A nanobody against a Caudoviricetes glutaredoxin

A phenylalanine on a helix of the target, a glutaredoxin from Caudoviricetes, is the landmark of this site, with small residues beside it and charged ones around the rim. All structures and binding outcomes here are computed predictions, and none comes from an experiment.

Target sequence: MDSIMSQPYKIIVYSKPACVQCNAVKKWLDERQIAYETFDVTTDDGAEGFAKITGWGYQQVPVTVVRDTESNELVEHFGGNAVTKLLGYFPKDQFPRIKK

Starting nanobody: QVQLQESGGGLVQPGGSLRLSCAASGLTSSDYDLGWFRQAPGKEREFVAMIQWRRGSTDYADSVKGRFTISRDNGKNTVYLQMDSLKPEDTAVYYCAAMSMEYDYGGNLTLSVSWGQGTQVTVSS

Folding the sequences together gives this model.
Amino acid sequence: MDSIMSQPYKIIVYSKPACVQCNAVKKWLDERQIAYETFDVTTDDGAEGFAKITGWGYQQVPVTVVRDTESNELVEHFGGNAVTKLLGYFPKDQFPRIKK
Amino acid sequence: QVQLQESGGGLVQPGGSLRLSCAASGLTSSDYDLGWFRQAPGKEREFVAMIQWRRGSTDYADSVKGRFTISRDNGKNTVYLQMDSLKPEDTAVYYCAAMSMEYDYGGNLTLSVSWGQGTQVTVSS
């Protein structure tokens, strides 16, 4: 695996404005140069995301969705600032934290 | 109390069609979206389609685009799912959902969903 140019998982972060935990998840990903998409569930562009996460039973954002990059299959979804989960997908030795 | 009543499920051959209906009552807010989800045995409940109440805008899961159409009755809280070109993979219990988001007095956003009892759709030869 090319640790600089390839990413085994696609990440989507469902969020809203003024969301401390949403920002924490995004910051964790940014510091490790991990690419992700994000959608504000309160907007029309986020309406499908709103439906998906409420259907999974989440009452709050953030909700992080993990898909396999090659197959695009859903691997997992989880809520909150779940650093332990993220480390499982992006180990420190392959995705090191860089300076802010 | 929110009540959702689904109907229209059944057994159909591949390539066939079914139309699901959901009558919603007891909703305390006009700011809700109606939708359909499905759950196959051993799988998580997954999004199928939704329609925004205020604008009537629709969204679909990629797996059903071009085959399923969600619509609503004018002036009523009834939503329909027209399912065409059905495949064995569409076999599931289909659930109607009423979805909303509300801010509390502290400014926290809370998402919520109310579910119907579900209607079985089986696509088999």

Numbering runs sequentially along each chain and follows no antibody scheme. The phenylalanine is the target's Phe50, met at the start by the binder's Asp33, Met99, Met101 and Leu111. The binder's framework covers the target's Ala51 and Gly55. Each trial alters the working design, the best predicted so far.

The first trial changes the binder's Leu111 to Ile. This CDR3 leucine lies against the target's Phe50, Ile53, Thr54 and Gln59, with a backbone hydrogen bond to Gln59. In terms of predicted binding, the change is a step backward, and leucine stays. Isoleucine keeps the same partners, so contacts alone do not explain the loss, though branching next to the backbone may fit less well.

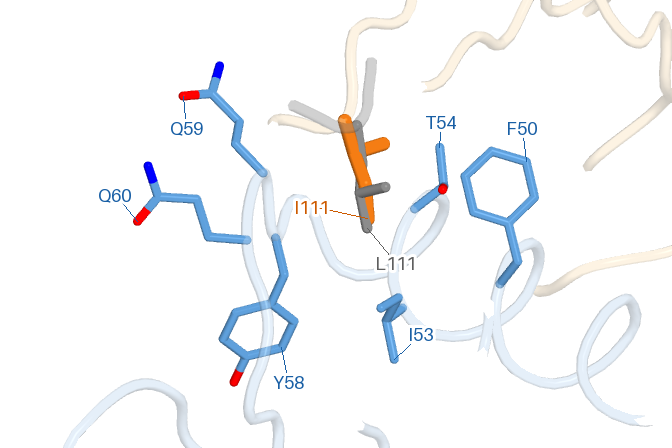
Leu111 to Ile near the target's Phe50, Ile53, Thr54 and Gln59, with the old side chain gray, the new one orange and target residues blue. These views use one predicted model apiece and draw its polar contacts as dashes; the text follows the consensus of the predictions, so the two can differ.

Next, the binder's Gln52, which grazes the target's Asp44 and Ala47 from CDR2, becomes Arg. With arginine in place, predicted binding rises, and the change joins the working design. Arg52 forms a salt bridge with Asp44, so the added positive charge probably suits this acidic edge.

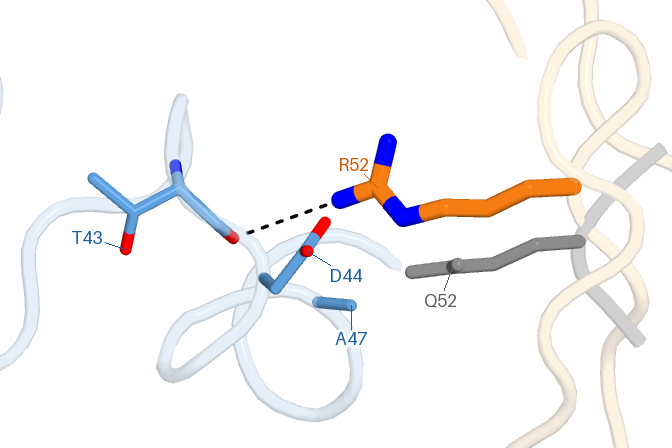
Gln52 to Arg beside the target's Thr43, Asp44 and Ala47.

The following trial pairs Met99 to Leu with Leu109 to Ile in CDR3. Met99 rests on the target's Phe50 and Ala51, and Leu109 on its Lys16. As far as predicted binding goes, the pair is beneficial, and both are carried forward. Leu99 also touches Thr54, Ile109 stays on Lys16, and the binder's Met101 picks up the target's Val41. Snugger hydrophobic packing is a plausible reason, but neither change can be credited alone.

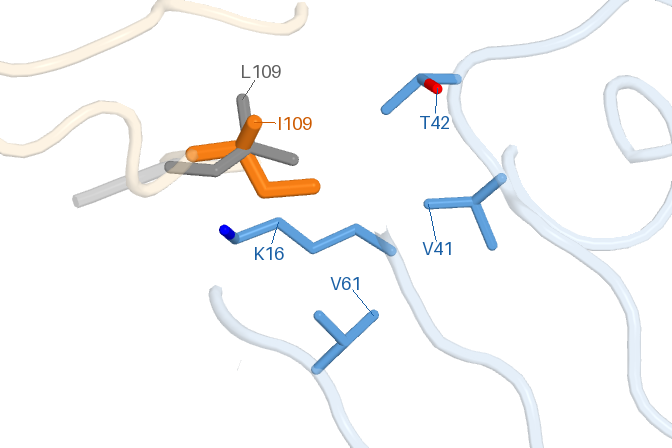
Leu109 to Ile among the target's Lys16, Val41, Thr42 and Val61.

The binder's Arg52, now modelled only brushing the target's Asp44 and Ala47, is changed to Met. Predicted binding takes a large step backward, so arginine stays. Methionine settles against Ala47 but carries no charge. Since neutral glutamine also does worse, attraction to Asp44 probably matters even without a steady salt bridge.

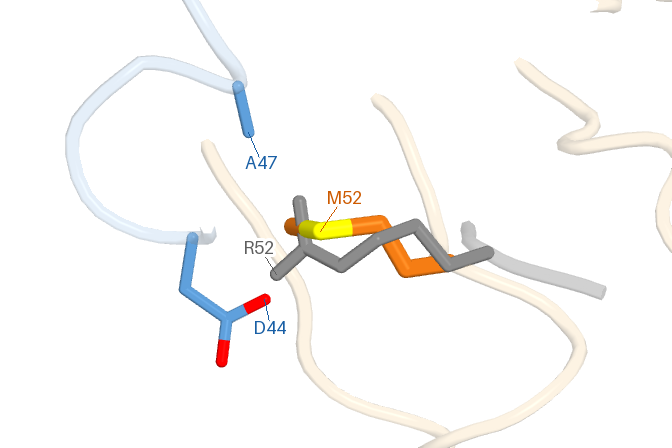
Arg52 to Met near the target's Asp44 and Ala47.

Leu99 to Asn replaces a binder side chain lying on the target's Phe50, Ala51 and Thr54. With asparagine there, predicted binding falls sharply, and the change is dropped. The binder can no longer be placed reliably. Burying a polar amide against this largely nonpolar patch is probably costly.

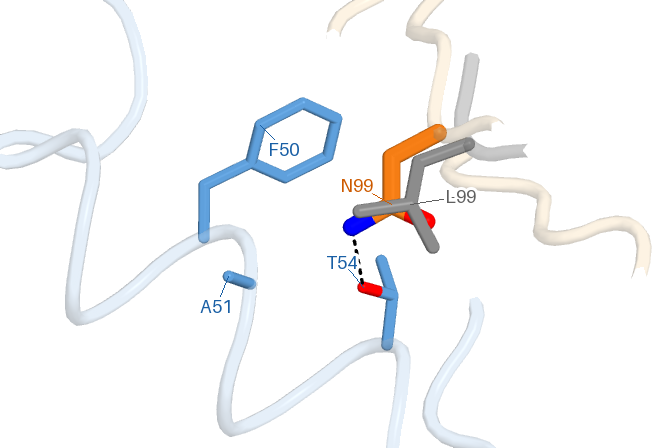
Leu99 to Asn, with the target's Phe50, Ala51 and Thr54.

The binder's Ser112, which just reaches the target's Thr54, becomes Lys. For predicted binding this is about neutral, and serine is kept. Lysine touches Thr54 just as lightly and finds no acidic partner.

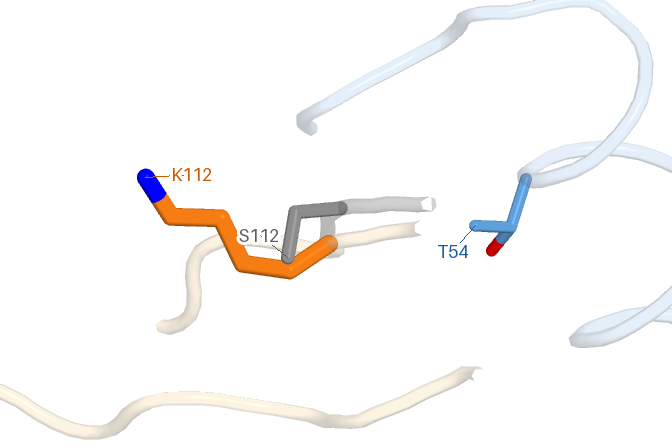
Ser112 to Lys beside the target's Thr54.

Gly106 to Tyr alters a CDR3 residue with no lasting target contact. It is neither a predicted gain nor a loss, and is not adopted. The ring makes no lasting contact either, so it probably lies outside the interface.

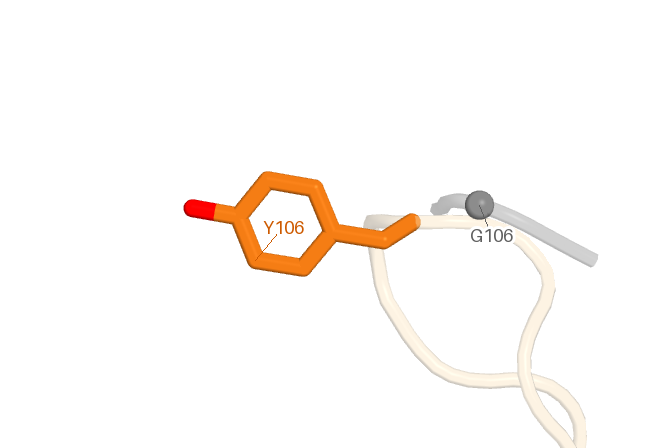
Gly106 to Tyr, with no target residue near enough to draw.

The binder's Leu99, on the target's Phe50, Ala51 and Thr54, is next changed to Ile. Predicted binding falls steeply, and leucine stays. No reliable pose emerges. The two side chains match in size and are both nonpolar, which suggests that the position of the branch matters.

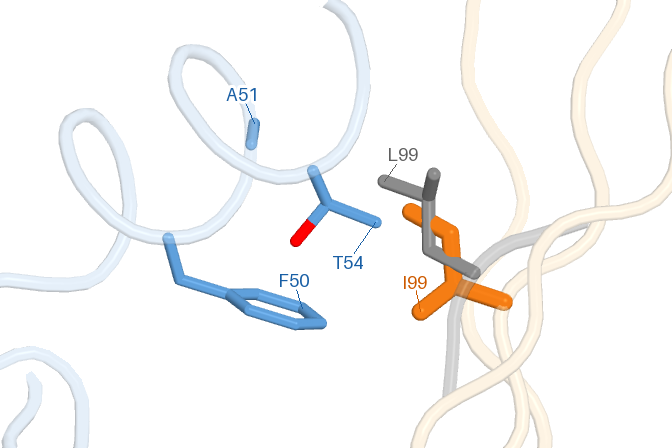
Leu99 to Ile, laid onto the earlier design's pose, with the target's Phe50, Ala51 and Thr54.

Leu99 to Phe puts a ring in place of the same leucine, over the same patch. The change is predicted to be strongly detrimental and is discarded. Phenylalanine still meets the target's Phe50, Ala51 and Thr54, so the contacts give no explanation. A rigid ring may be too bulky for a space that accepts leucine or methionine.

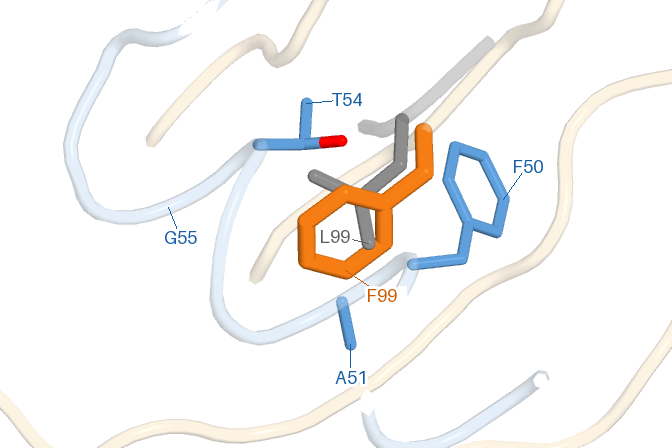
Leu99 to Phe by the target's Phe50, Ala51, Thr54 and Gly55.

In CDR1, Tyr32, which has no regular contact with the target, becomes Leu. The change is predicted to be neither better nor worse than the working design, which keeps tyrosine. Leucine likewise stays clear of the target.

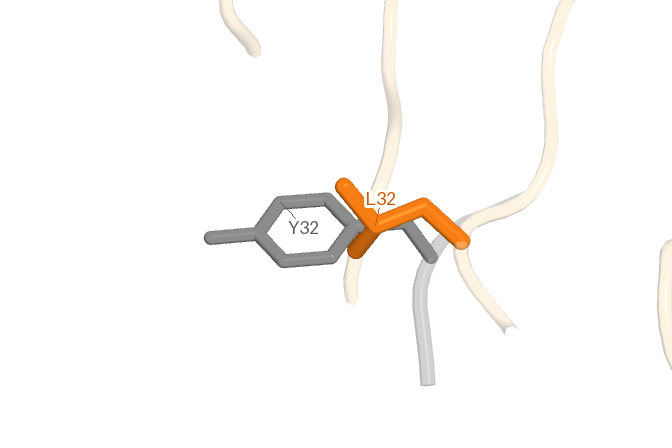
Tyr32 to Leu, with no target residue in drawing range.

The binder's Ser100, at the fringe of the target's Phe50, changes to Thr. Predicted binding stays level, and serine remains. Threonine only skims Phe50 too, so its extra methyl apparently adds little.

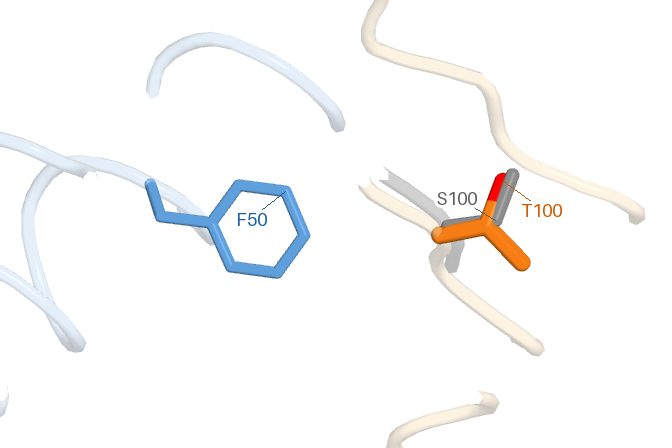
Ser100 to Thr near the target's Phe50.

Arg55 to Lys and Met101 to Phe are tried together. The binder's Arg55 forms a salt bridge with the target's Asp44, while Met101 lies across its Val41, Thr42 and Phe50. For predicted binding the pair is detrimental, and neither is kept. Lys55 preserves the bridge, and Phe101 retains Thr42 and Phe50 but loses Val41. The ring may fit less well than a flexible chain, though the lysine could also be responsible.

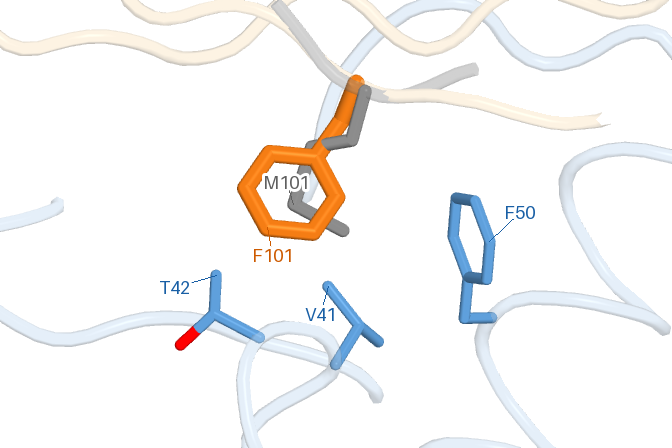
Met101 to Phe against the target's Val41, Thr42 and Phe50.

Ser112 to Arg returns to the binder serine that grazes the target's Thr54. This is neither a predicted gain nor a loss, so the working design stands. Arginine brushes Gln59 as well, but such glancing contacts seem to count for little.

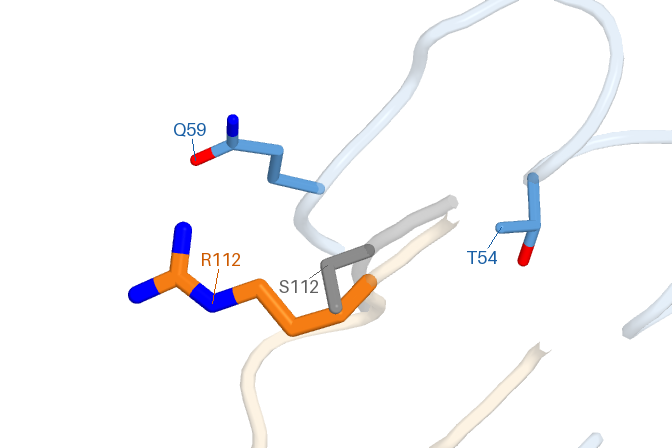
Ser112 to Arg near the target's Thr54 and Gln59.

Another trial combines Gly107 to Asp with Asn108 to Arg in CDR3. The backbone of Gly107 hydrogen bonds to the target's Lys16, which Asn108 touches lightly. With both in place, predicted binding holds level, and neither is adopted. Asp107 keeps the hydrogen bond, which needs no particular side chain, and Arg108 remains peripheral.

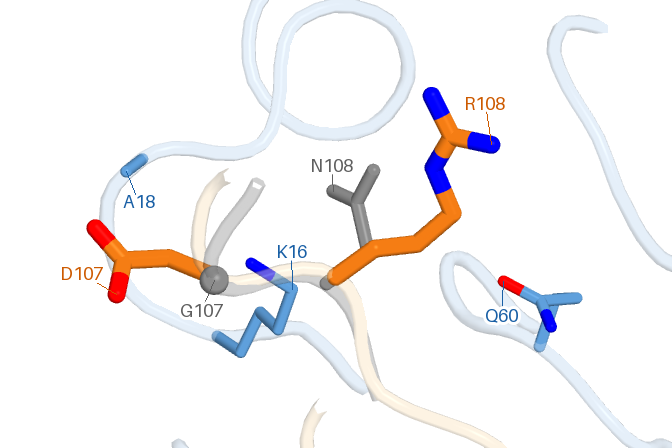
Gly107 to Asp and Asn108 to Arg near the target's Lys16, Ala18 and Gln60.

The binder's Met101, spanning the target's Val41, Thr42 and Phe50, becomes Trp. The predicted effect is strongly detrimental, and methionine stays. The complex has no dependable pose. The large ring probably cannot fit, a reading consistent with the earlier phenylalanine pair.

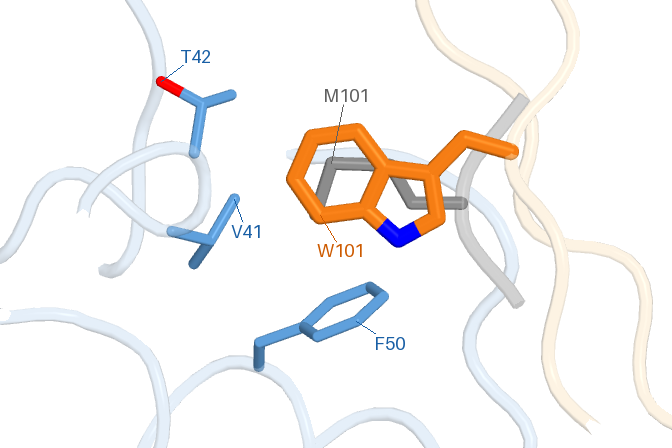
Met101 to Trp, with the target's Val41, Thr42 and Phe50.

Leu111 to Val shortens the binder residue that meets the target's Phe50, Ile53, Thr54 and Gln59. In terms of predicted binding, it is a large step backward and is set aside. Valine holds only Phe50, and the backbone hydrogen bond to Gln59 disappears. It branches early like isoleucine but is also shorter, which may explain the greater loss.

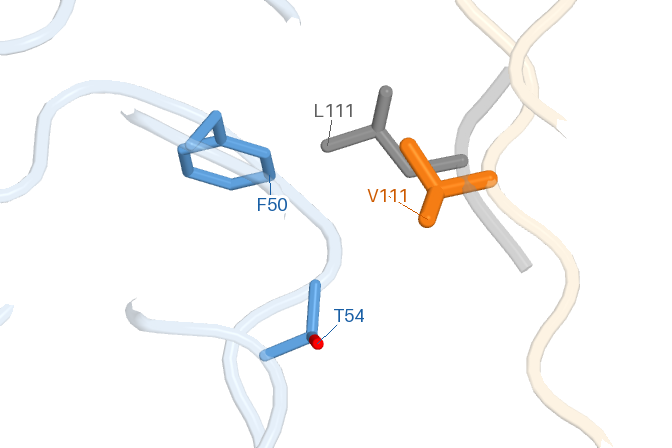
Leu111 to Val, with the old binder laid onto the new pose, beside the target's Phe50 and Thr54.

Tyr103 to Phe is paired with Ser112 to Phe. These binder residues graze the target's Thr42 and Thr54, respectively. Predicted binding stays about level, and neither is kept. Phe103 sits more fully against Thr42 and Phe112 skims Thr54 and Gln59, but this extra contact at the rim brings no evident benefit.

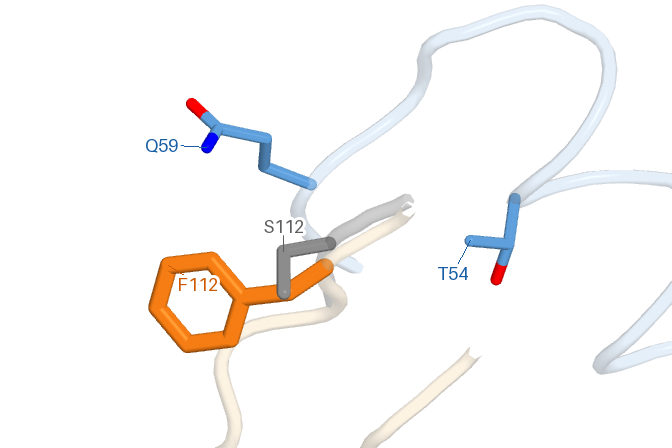
Ser112 to Phe near the target's Thr54 and Gln59.

The best design overall carries Gln52 to Arg, Met99 to Leu and Leu109 to Ile. It is predicted to bind far better than the start, with a confidently modelled interface.

Final nanobody: QVQLQESGGGLVQPGGSLRLSCAASGLTSSDYDLGWFRQAPGKEREFVAMIRWRRGSTDYADSVKGRFTISRDNGKNTVYLQMDSLKPEDTAVYYCAALSMEYDYGGNITLSVSWGQGTQVTVSS

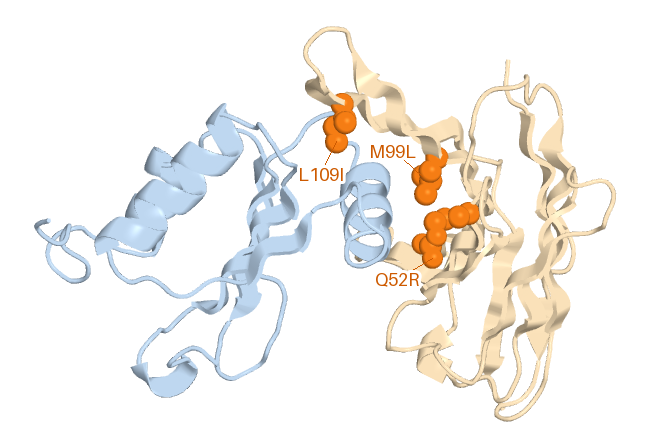
The whole final complex, with the target pale blue, the binder pale orange and the side chains that differ from the start as orange spheres.

The predictions favor nonpolar side chains of closely matched shape around the target's Phe50. On the binder, that means leucine at 99 over Ala51 and Thr54, methionine at 101 toward Val41 and Thr42, and leucine at 111, with its backbone bond to Gln59. They favor arginine at 52 near the target's Asp44, alongside the existing Arg55 bridge. The binder's Ile109 and Gly107 backbone meet the target's Lys16, while the framework contacts on the helix remain untested.

The changes tried at binder positions 32, 100, 103, 106 to 108 and 112 make little predicted difference. The predictions argue against early branching at 99 or 111, a polar amide or aromatic ring at 99, a bulky ring at 101, and losing the positive charge at 52.